# Fitting a minibinder to a plant leucine-rich repeat protein

A phenylalanine sits in a loop of our target, offering a broad aromatic ring for a binder to lean on. The target is a leucine-rich repeat-containing N-terminal plant-type domain-containing protein from Pentapetalae, or possibly one domain of it.

Target sequence: MNQLTGTIPGRIFTFPITNLQLQRNLFSGRIAPDGQVSIANVDLSYNRLSGEISPLFSTVQSLYLNNNRFTGQVPGSFVDRLLAANIQVLYLQHNFLTGIQIDPTAEIPVSSSLCLQYNCMVPPVQTPCPLKAGKQTARPTAQCN

Starting minibinder, 66 residues: MSPEEEARRIHRLAAAQLLRQPPRSREELRAMRADVRRAGRGDPEDDRRPERLFDERERRFEEAER

Computed backbone of the complex, before any changes:
Amino acid sequence: MNQLTGTIPGRIFTFPITNLQLQRNLFSGRIAPDGQVSIANVDLSYNRLSGEISPLFSTVQSLYLNNNRFTGQVPGSFVDRLLAANIQVLYLQHNFLTGIQIDPTAEIPVSSSLCLQYNCMVPPVQTPCPLKAGKQTARPTAQCN
Amino acid sequence: MSPEEEARRIHRLAAAQLLRQPPRSREELRAMRADVRRAGRGDPEDDRRPERLFDERERRFEEAER
């Protein structure tokens, strides 16, 4: 697997493809699609991506952003689509996210997987994370300044 | 980012994607090819690599239709 570096151009996310697999590289910087994301499955896990997550990604069926350096709030459109069973996978564990606006009593559809462990927040809902996400619900505070 | 550097990165990313998960249909392959070409010219080697991979995938679709 080649180790790609640098930023990801926003035009990549507008390509008319079903799956985009750029995981486990050394990509860095912010990501922002240049337009509508029609890609169903996007895997950008295990990179060095930073900044806030663009709400334009909320049209996906599966999104793997785990093990990056994303910050800020999870856009509300992801919550809406997750609860409507439009999103099947939303892996956000091991980032620096500070919040997600989801009712603690919300029932996440059984067909959907949300993982929020090891961010700069205590997840407001229990979620079925993969074993590799570990058991720590939040990052130590020292890592969140 | 300069247009040439952006094109170079798009071409390199397209080649990586073609190797990891090529499009499942000729329609998707051709549409992706058009988008990659629309990115313009970058570095000659980076320009040629996705084109070779697109050609290889097109041939596989042709063979499957026989």
């Amino acid at each position: 697997m080649n180790q790609l570096t640098g930023t990801i151009p926003g035009r990549i996310f507008t390509f008319p493809i079903t799956n985009l697999q750029l995981q486990r590289n050394l990509f860095s910087g912010r990501i922002a699609p240049d337009g509508q994301v029609s890609i169903a499955n996007v895997d950008l896990s295990y990179n060095r991506l930073s900044g806030e997550i663009s709400p334009l990604f909320s049209t996906v069926q599966s999104l793997y952003l785990n093990n990056n350096r994303f910050t800020g709030q999870v856009p509300g459109s992801f919550v809406d689509r997750l609860l409507a069973a439009n999103i099947q996978v939303l892996y956000l564990q091991h980032n620096f996210l500070t919040g997600i606006q989801i009712d603690p009593t919300a029932e996440i559809p059984v067909s959907s997987s949300l993982c929020l462990q090891y961010n700069c927040m205590v997840p407001p809902v229990q979620t079925p994370c993969p074993l590799k996400a570990g058991k720590q619900t939040a990052r130590p505070t020292a890592q969140c300044n | 980012m300069s247009p040439e550097e952006e094109a170079r990165r798009i071409h390199r990313l397209a080649a990586a994607q073609l190797l990891r998960q090529p499009p499942r249909s000729r329609e998707e392959l051709r549409a992706m090819r058009a988008d990659v070409r629309r990115a313009g010219r970058g570095d000659p080697e980076d320009d040629r690599r996705p084109e070779r991979l697109f050609d290889e995938r097109e041939r596989r679709f042709e063979e499957a239709e026989r």

All structures and outcomes here come from computed models of the interface, not from measurements.

That phenylalanine is the target's Phe15, and the binder's second helix lies against it. The binder's first helix covers the target's Pro9, Ile12, Leu22 and Phe27. Each mutant is built on and compared with the reference, the best design so far. Every change is in the binder.

## Ala31Gln

Ala31Gln scores as a predicted loss. Ala31, in the second helix, rests against the target's Pro16. The mutant cannot be placed reliably on the target, perhaps because a long polar side chain doesn't fit where a methyl group did.

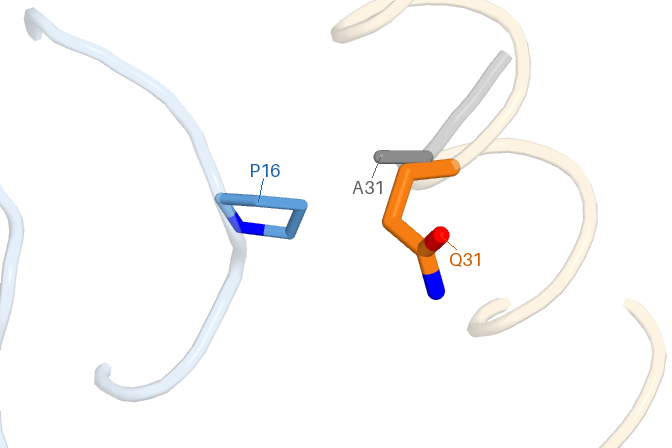
Ala31Gln beside Pro16, with the old side chain gray, the new one orange and target residues blue. Dashes in these pictures mark polar contacts in a single prediction; the discussion ignores those that don't recur across predictions.

## Arg20Asp and Arg38Ile

With Arg20Asp and Arg38Ile in place, predicted binding falls sharply. Arg20, in the first helix, hydrogen-bonds to the backbone of target Gln21 and Gln23 and to the Gln23 side chain. Arg38, in the second, only grazes target Arg11. No dependable pose emerges. Aspartate lacks arginine's reach and hydrogen-bond donors, though either change could be responsible.

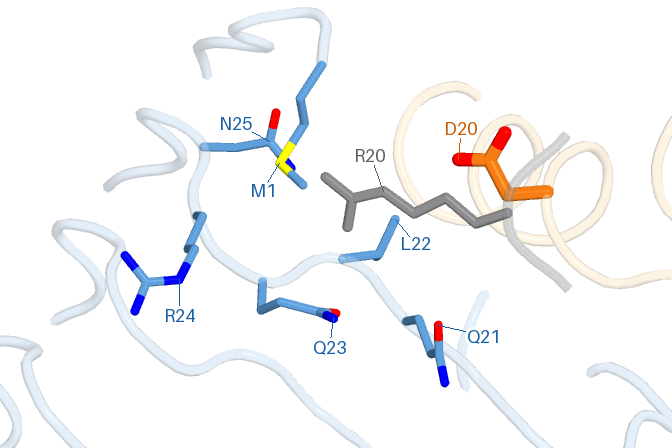
Arg20Asp, overlaid on the earlier pose, near target Gln21 and Gln23.

## Ile10Val and Met32Ile

For Ile10Val with Met32Ile, the predicted call is much worse. Ile10, in the first helix, nestles against target Pro9, Arg11 and Ile12, while Met32, in the second, meets target Phe15 and Ile17. The mutant's placement is uncertain. Both replacements stay hydrophobic, so length and shape may matter here.

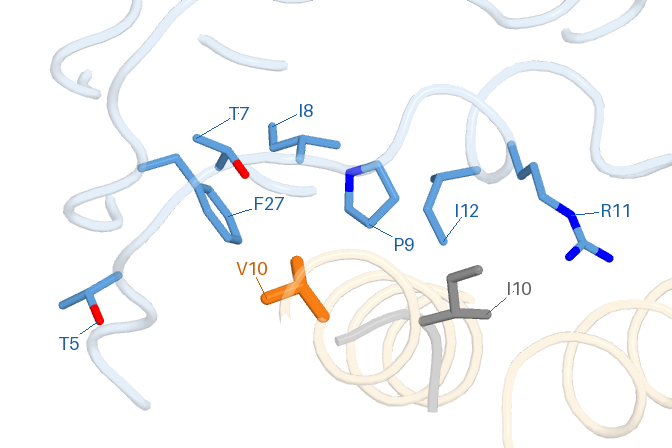
Ile10Val, overlaid on the earlier pose, with target Pro9, Arg11 and Ile12.

## Ala39Gln

Relative to the reference, Ala39Gln is expected to bind worse. Ala39, in the second helix, just brushes target Arg11. That faint contact doesn't explain why the model can't settle on a pose, though glutamine may need more room.

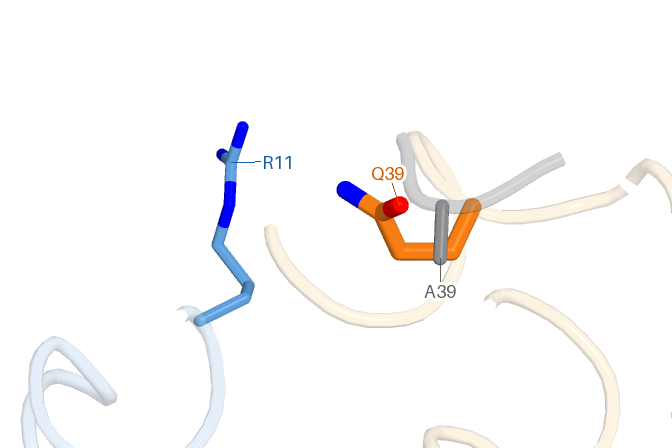
Ala39Gln near target Arg11.

## Ala31Gly and Asp35Ile

So here's the deal with Ala31Gly plus Asp35Ile: modelled binding is weaker. The original second-helix residues touch target Pro16 and Phe15, respectively, and the mutant has no trustworthy pose. Glycine removes a packing methyl, and both replacements can strain a helix, so the blame could lie with either.

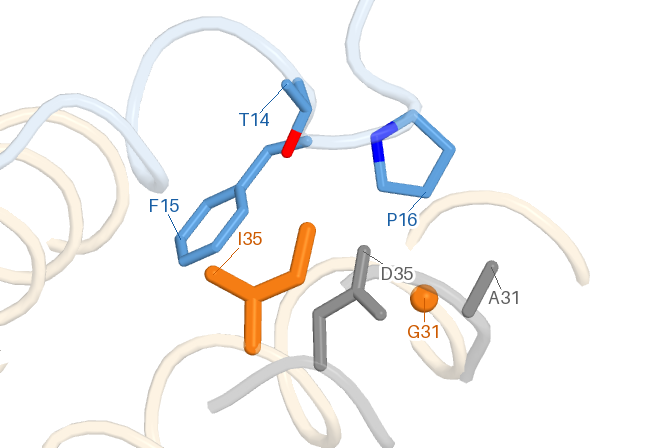
Asp35Ile and Ala31Gly, overlaid on the earlier pose, beside target Phe15 and Pro16.

## Leu13Met and Val36Ile

The computed verdict on Leu13Met and Val36Ile is a loss. Leu13, in the first helix, sits among target Ile8, Pro9, Ile12, Leu22 and Phe27. Val36, in the second, touches target Phe15. Even these mild changes leave the pose unresolved, hinting that at least one spot is a snug fit.

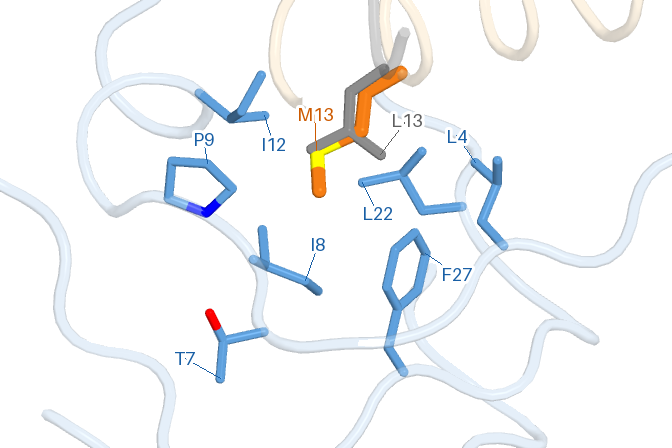
Leu13Met among target Ile8, Pro9, Ile12, Leu22 and Phe27.

## Asp35Ile and Arg60Ala

With Asp35Ile and Arg60Ala, predicted binding drops. Asp35 lies against target Phe15, whereas Arg60, in the third helix, has no lasting target contact. The model gives no firm placement. Isoleucine at 35 now features in two losses, which makes it suspect, although it never appears alone.

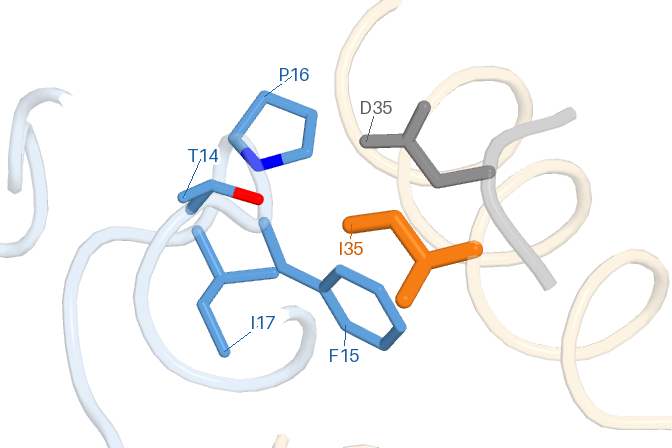
Asp35Ile, overlaid on the earlier pose, near target Phe15 and Pro16.

## Ile10Phe and Ala16Ser

Ile10Phe with Ala16Ser gets a predicted call of worse. An aromatic ring replaces the isoleucine beside target Pro9, Arg11 and Ile12, and a hydroxyl is added where first-helix Ala16 skims target Leu4. The pose is uncertain. Position 10 may be particular about shape, but both its replacements come with a second change.

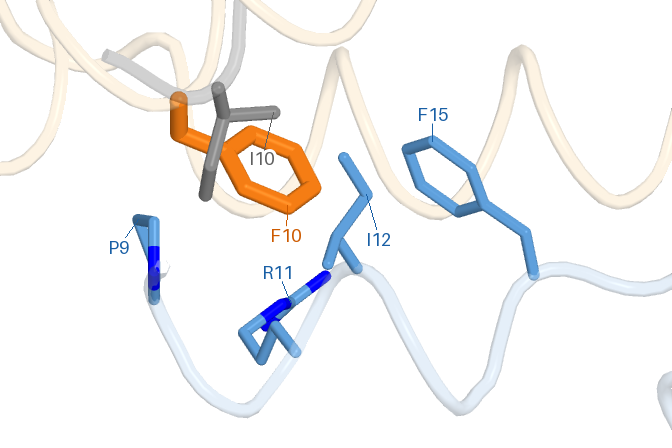
Ile10Phe with target Pro9, Arg11, Ile12 and Phe15.

## Arg9Lys and Arg20Met

Against the reference, Arg9Lys with Arg20Met is predicted to bind less well. Arg9, in the first helix, hydrogen-bonds to the backbone and side chain of target Thr7 and leans on target Pro9. No reliable pose remains. Lysine keeps the charge but not arginine's forked tip, and methionine cannot donate Arg20's hydrogen bonds, so both may contribute.

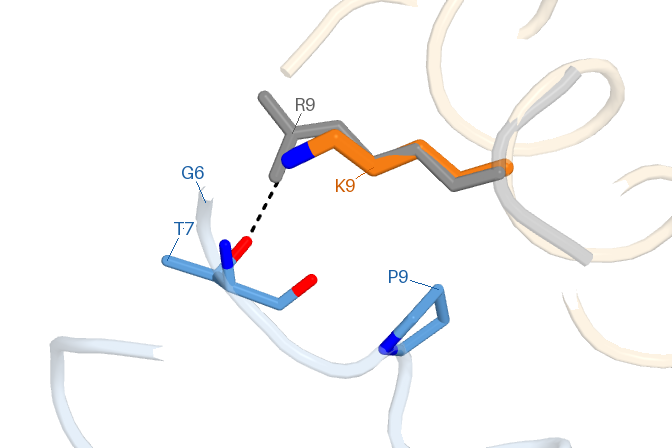
Arg9Lys beside target Gly6, Thr7 and Pro9.

## Arg24Thr and Phe61Tyr

Here's the deal with Arg24Thr and Phe61Tyr: the mutant is predicted to bind better, and becomes the reference. In the binder's loop, Arg24 has no steady partner, while Thr24 lightly touches target Thr18 and Asn19. Position 61, in the third helix, has no consistent target contact with either ring. These contacts do little to explain the gain.

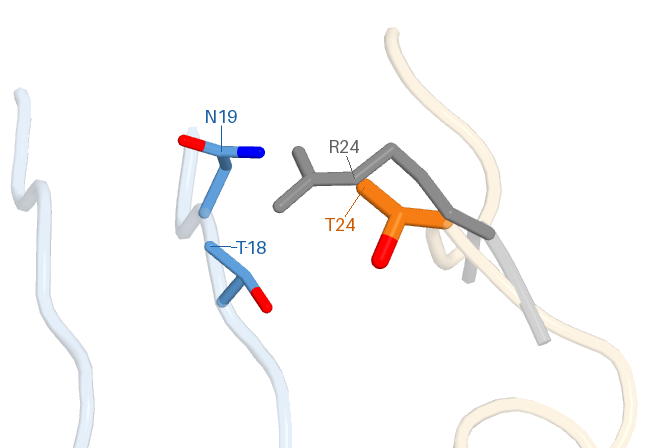
Arg24Thr near target Thr18 and Asn19.

## Arg20Glu and Glu28Asp

Arg20Glu with Glu28Asp scores as a large predicted loss. Glu28, in the second helix, packs against target Ile17 and Thr18 and hydrogen-bonds to Thr18's backbone and side chain. The mutant cannot be placed with confidence. Aspartate may fall short of Thr18, while glutamate at 20 cannot donate arginine's hydrogen bond to the target's Gln23 backbone.

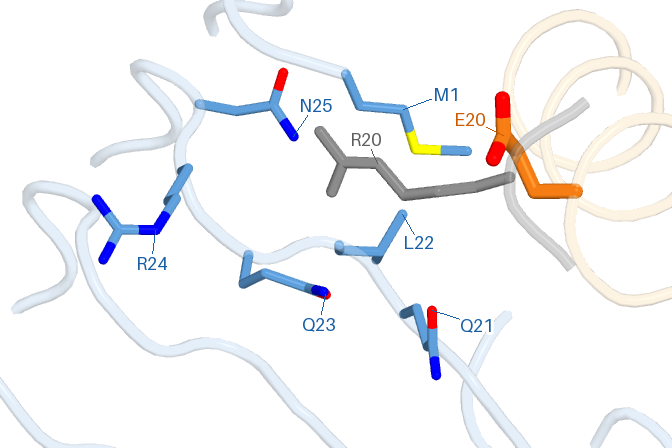
Arg20Glu near target Gln21 and Gln23.

## Asp35Glu

With Asp35Glu in place, predicted binding rises substantially, and this becomes the reference. Asp35 packs against target Phe15, while Glu35 reaches Pro16 too. The charge is unchanged, so the extra methylene probably helps by covering more of this hydrophobic loop. Binder Ile10 also trades target Ile12 for Phe15, and binder Gln17 loses touch with target Ile17.

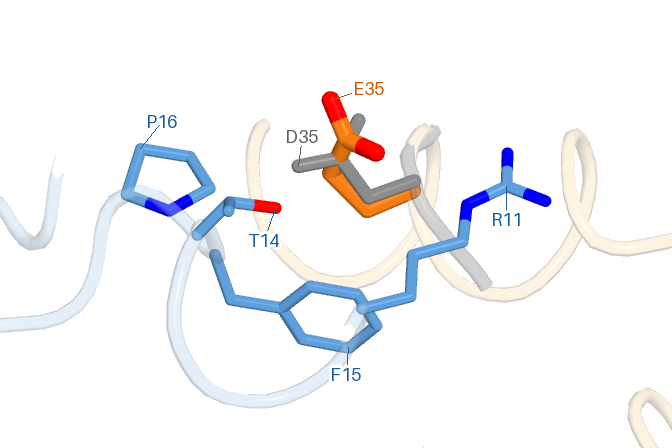
Asp35Glu beside target Phe15 and Pro16.

## Arg20Trp

The predicted call on Arg20Trp is worse. Arg20 packs and hydrogen-bonds along target Gln21 and Gln23, but tryptophan merely grazes target Met1 and Asn2. The hydrogen bond between binder Gln21 and target Gln21 also disappears. This lone change suggests that bulk cannot substitute for arginine's polar network.

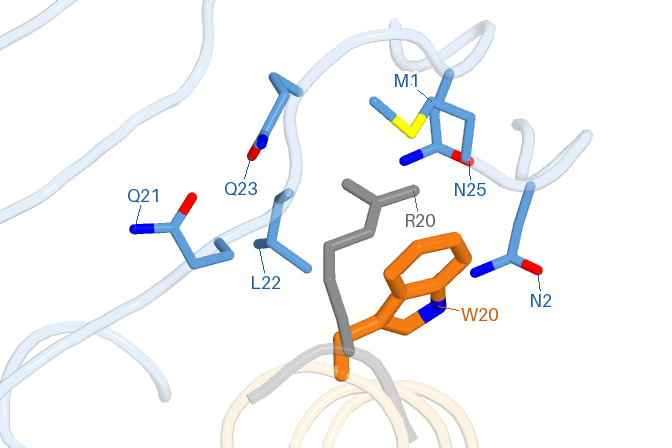
Arg20Trp with target Met1, Asn2, Gln21 and Gln23.

## Arg20Asn and Arg38Trp

Relative to the reference, Arg20Asn with Arg38Trp is expected to bind far worse. In the reference, Arg38's backbone hydrogen-bonds to target Arg11, with their positive charges close together. The mutant has no dependable pose. Asparagine can donate hydrogen bonds but may be too short for target Gln21 and Gln23, and tryptophan's share of the loss is unknown.

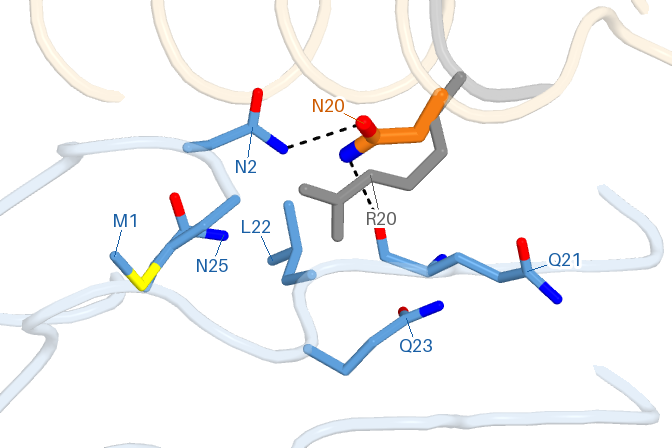
Arg20Asn near target Gln21 and Gln23.

## Thr24Arg and Arg38Glu

The deal with Thr24Arg and Arg38Glu is stronger modelled binding, so this mutant takes over as the reference. Restoring Arg24 gives up the light touch on target Thr18 and Asn19. Glu38 only brushes target Arg11, losing the backbone hydrogen bond but also the like-charge pairing.

Binder Ala39 now packs against target Arg11 and Phe15, and binder Arg9 against target Gly6, while binder Ile10 leaves Arg11. Relief of repulsion is a plausible cause, though neither change is tested alone.

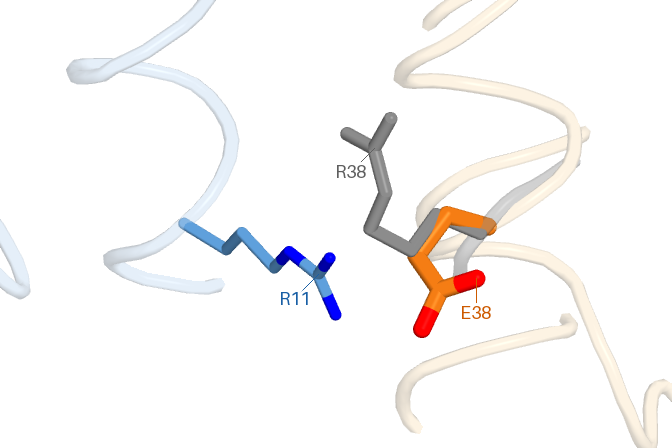
Arg38Glu beside target Arg11.

## Arg9Lys and Glu38Phe

Arg9Lys with Glu38Phe earns a predicted verdict of heavy loss. Lys9 keeps the target's Pro9 and Thr7 backbone contacts and adds a hydrogen bond to the Thr5 backbone, but loses Gly6 and the Thr7 side chain. Phe38 packs against target Arg11.

Binder Glu35 gains a salt bridge to Arg11 and binder Met1 meets target Pro9, yet binder Ala39 loses both Arg11 and Phe15. The new contacts apparently don't repay the lost ones, and either change may be the cause.

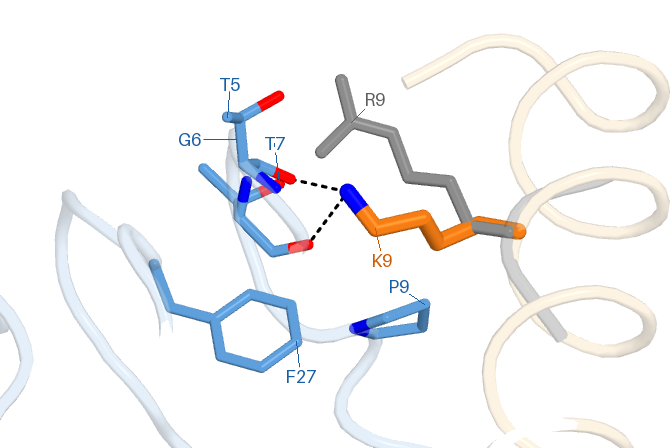
Arg9Lys with target Thr5, Gly6, Thr7 and Pro9.

## The resulting design

The best design carries Asp35Glu, Arg38Glu and Phe61Tyr, with position 24 back to arginine. It is predicted to bind far better than the start, with a confidently modelled interface.

Final sequence: MSPEEEARRIHRLAAAQLLRQPPRSREELRAMRAEVREAGRGDPEDDRRPERLFDERERRYEEAER

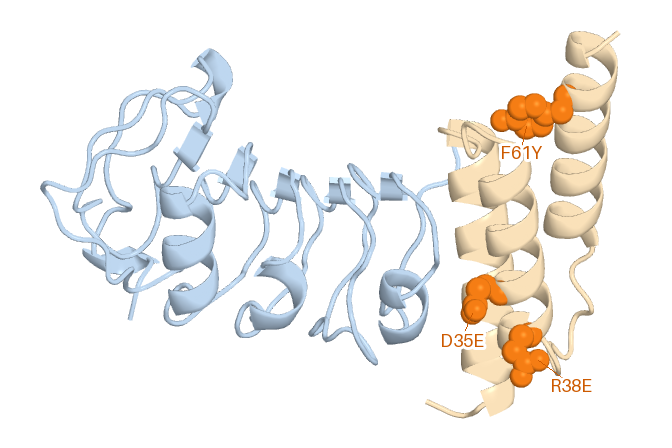
The final complex, with the target pale blue, the binder pale orange and side chains that differ from the start as orange spheres.

## What this target wants

The predictions favor close-fitting hydrophobic side chains on the binder: Leu13 against target Pro9, Ile12, Leu22 and Phe27, Ile10 and Val36 against Phe15, and Met32 against Ile17. The clearest single improvement is glutamate at 35, long enough to span target Phe15 and Pro16. Nearby, binder positions 31 and 39 do better with alanine than glutamine.

Around that packing, the models favor long polar side chains: binder Arg9 for target Thr7, Arg20 for target Gln21 and Gln23, and Glu28 for target Thr18. Binder Gln17 also hydrogen-bonds to the backbone of target Asn19 and Gln21. Beside target Arg11, glutamate at 38 looks preferable to arginine or an aromatic ring.

The predictions argue against replacing Arg20, since every mutant that does so fares worse. They also counsel caution with seemingly mild changes such as Arg9Lys, Glu28Asp or Leu13Met, though the evidence against those comes only from paired changes.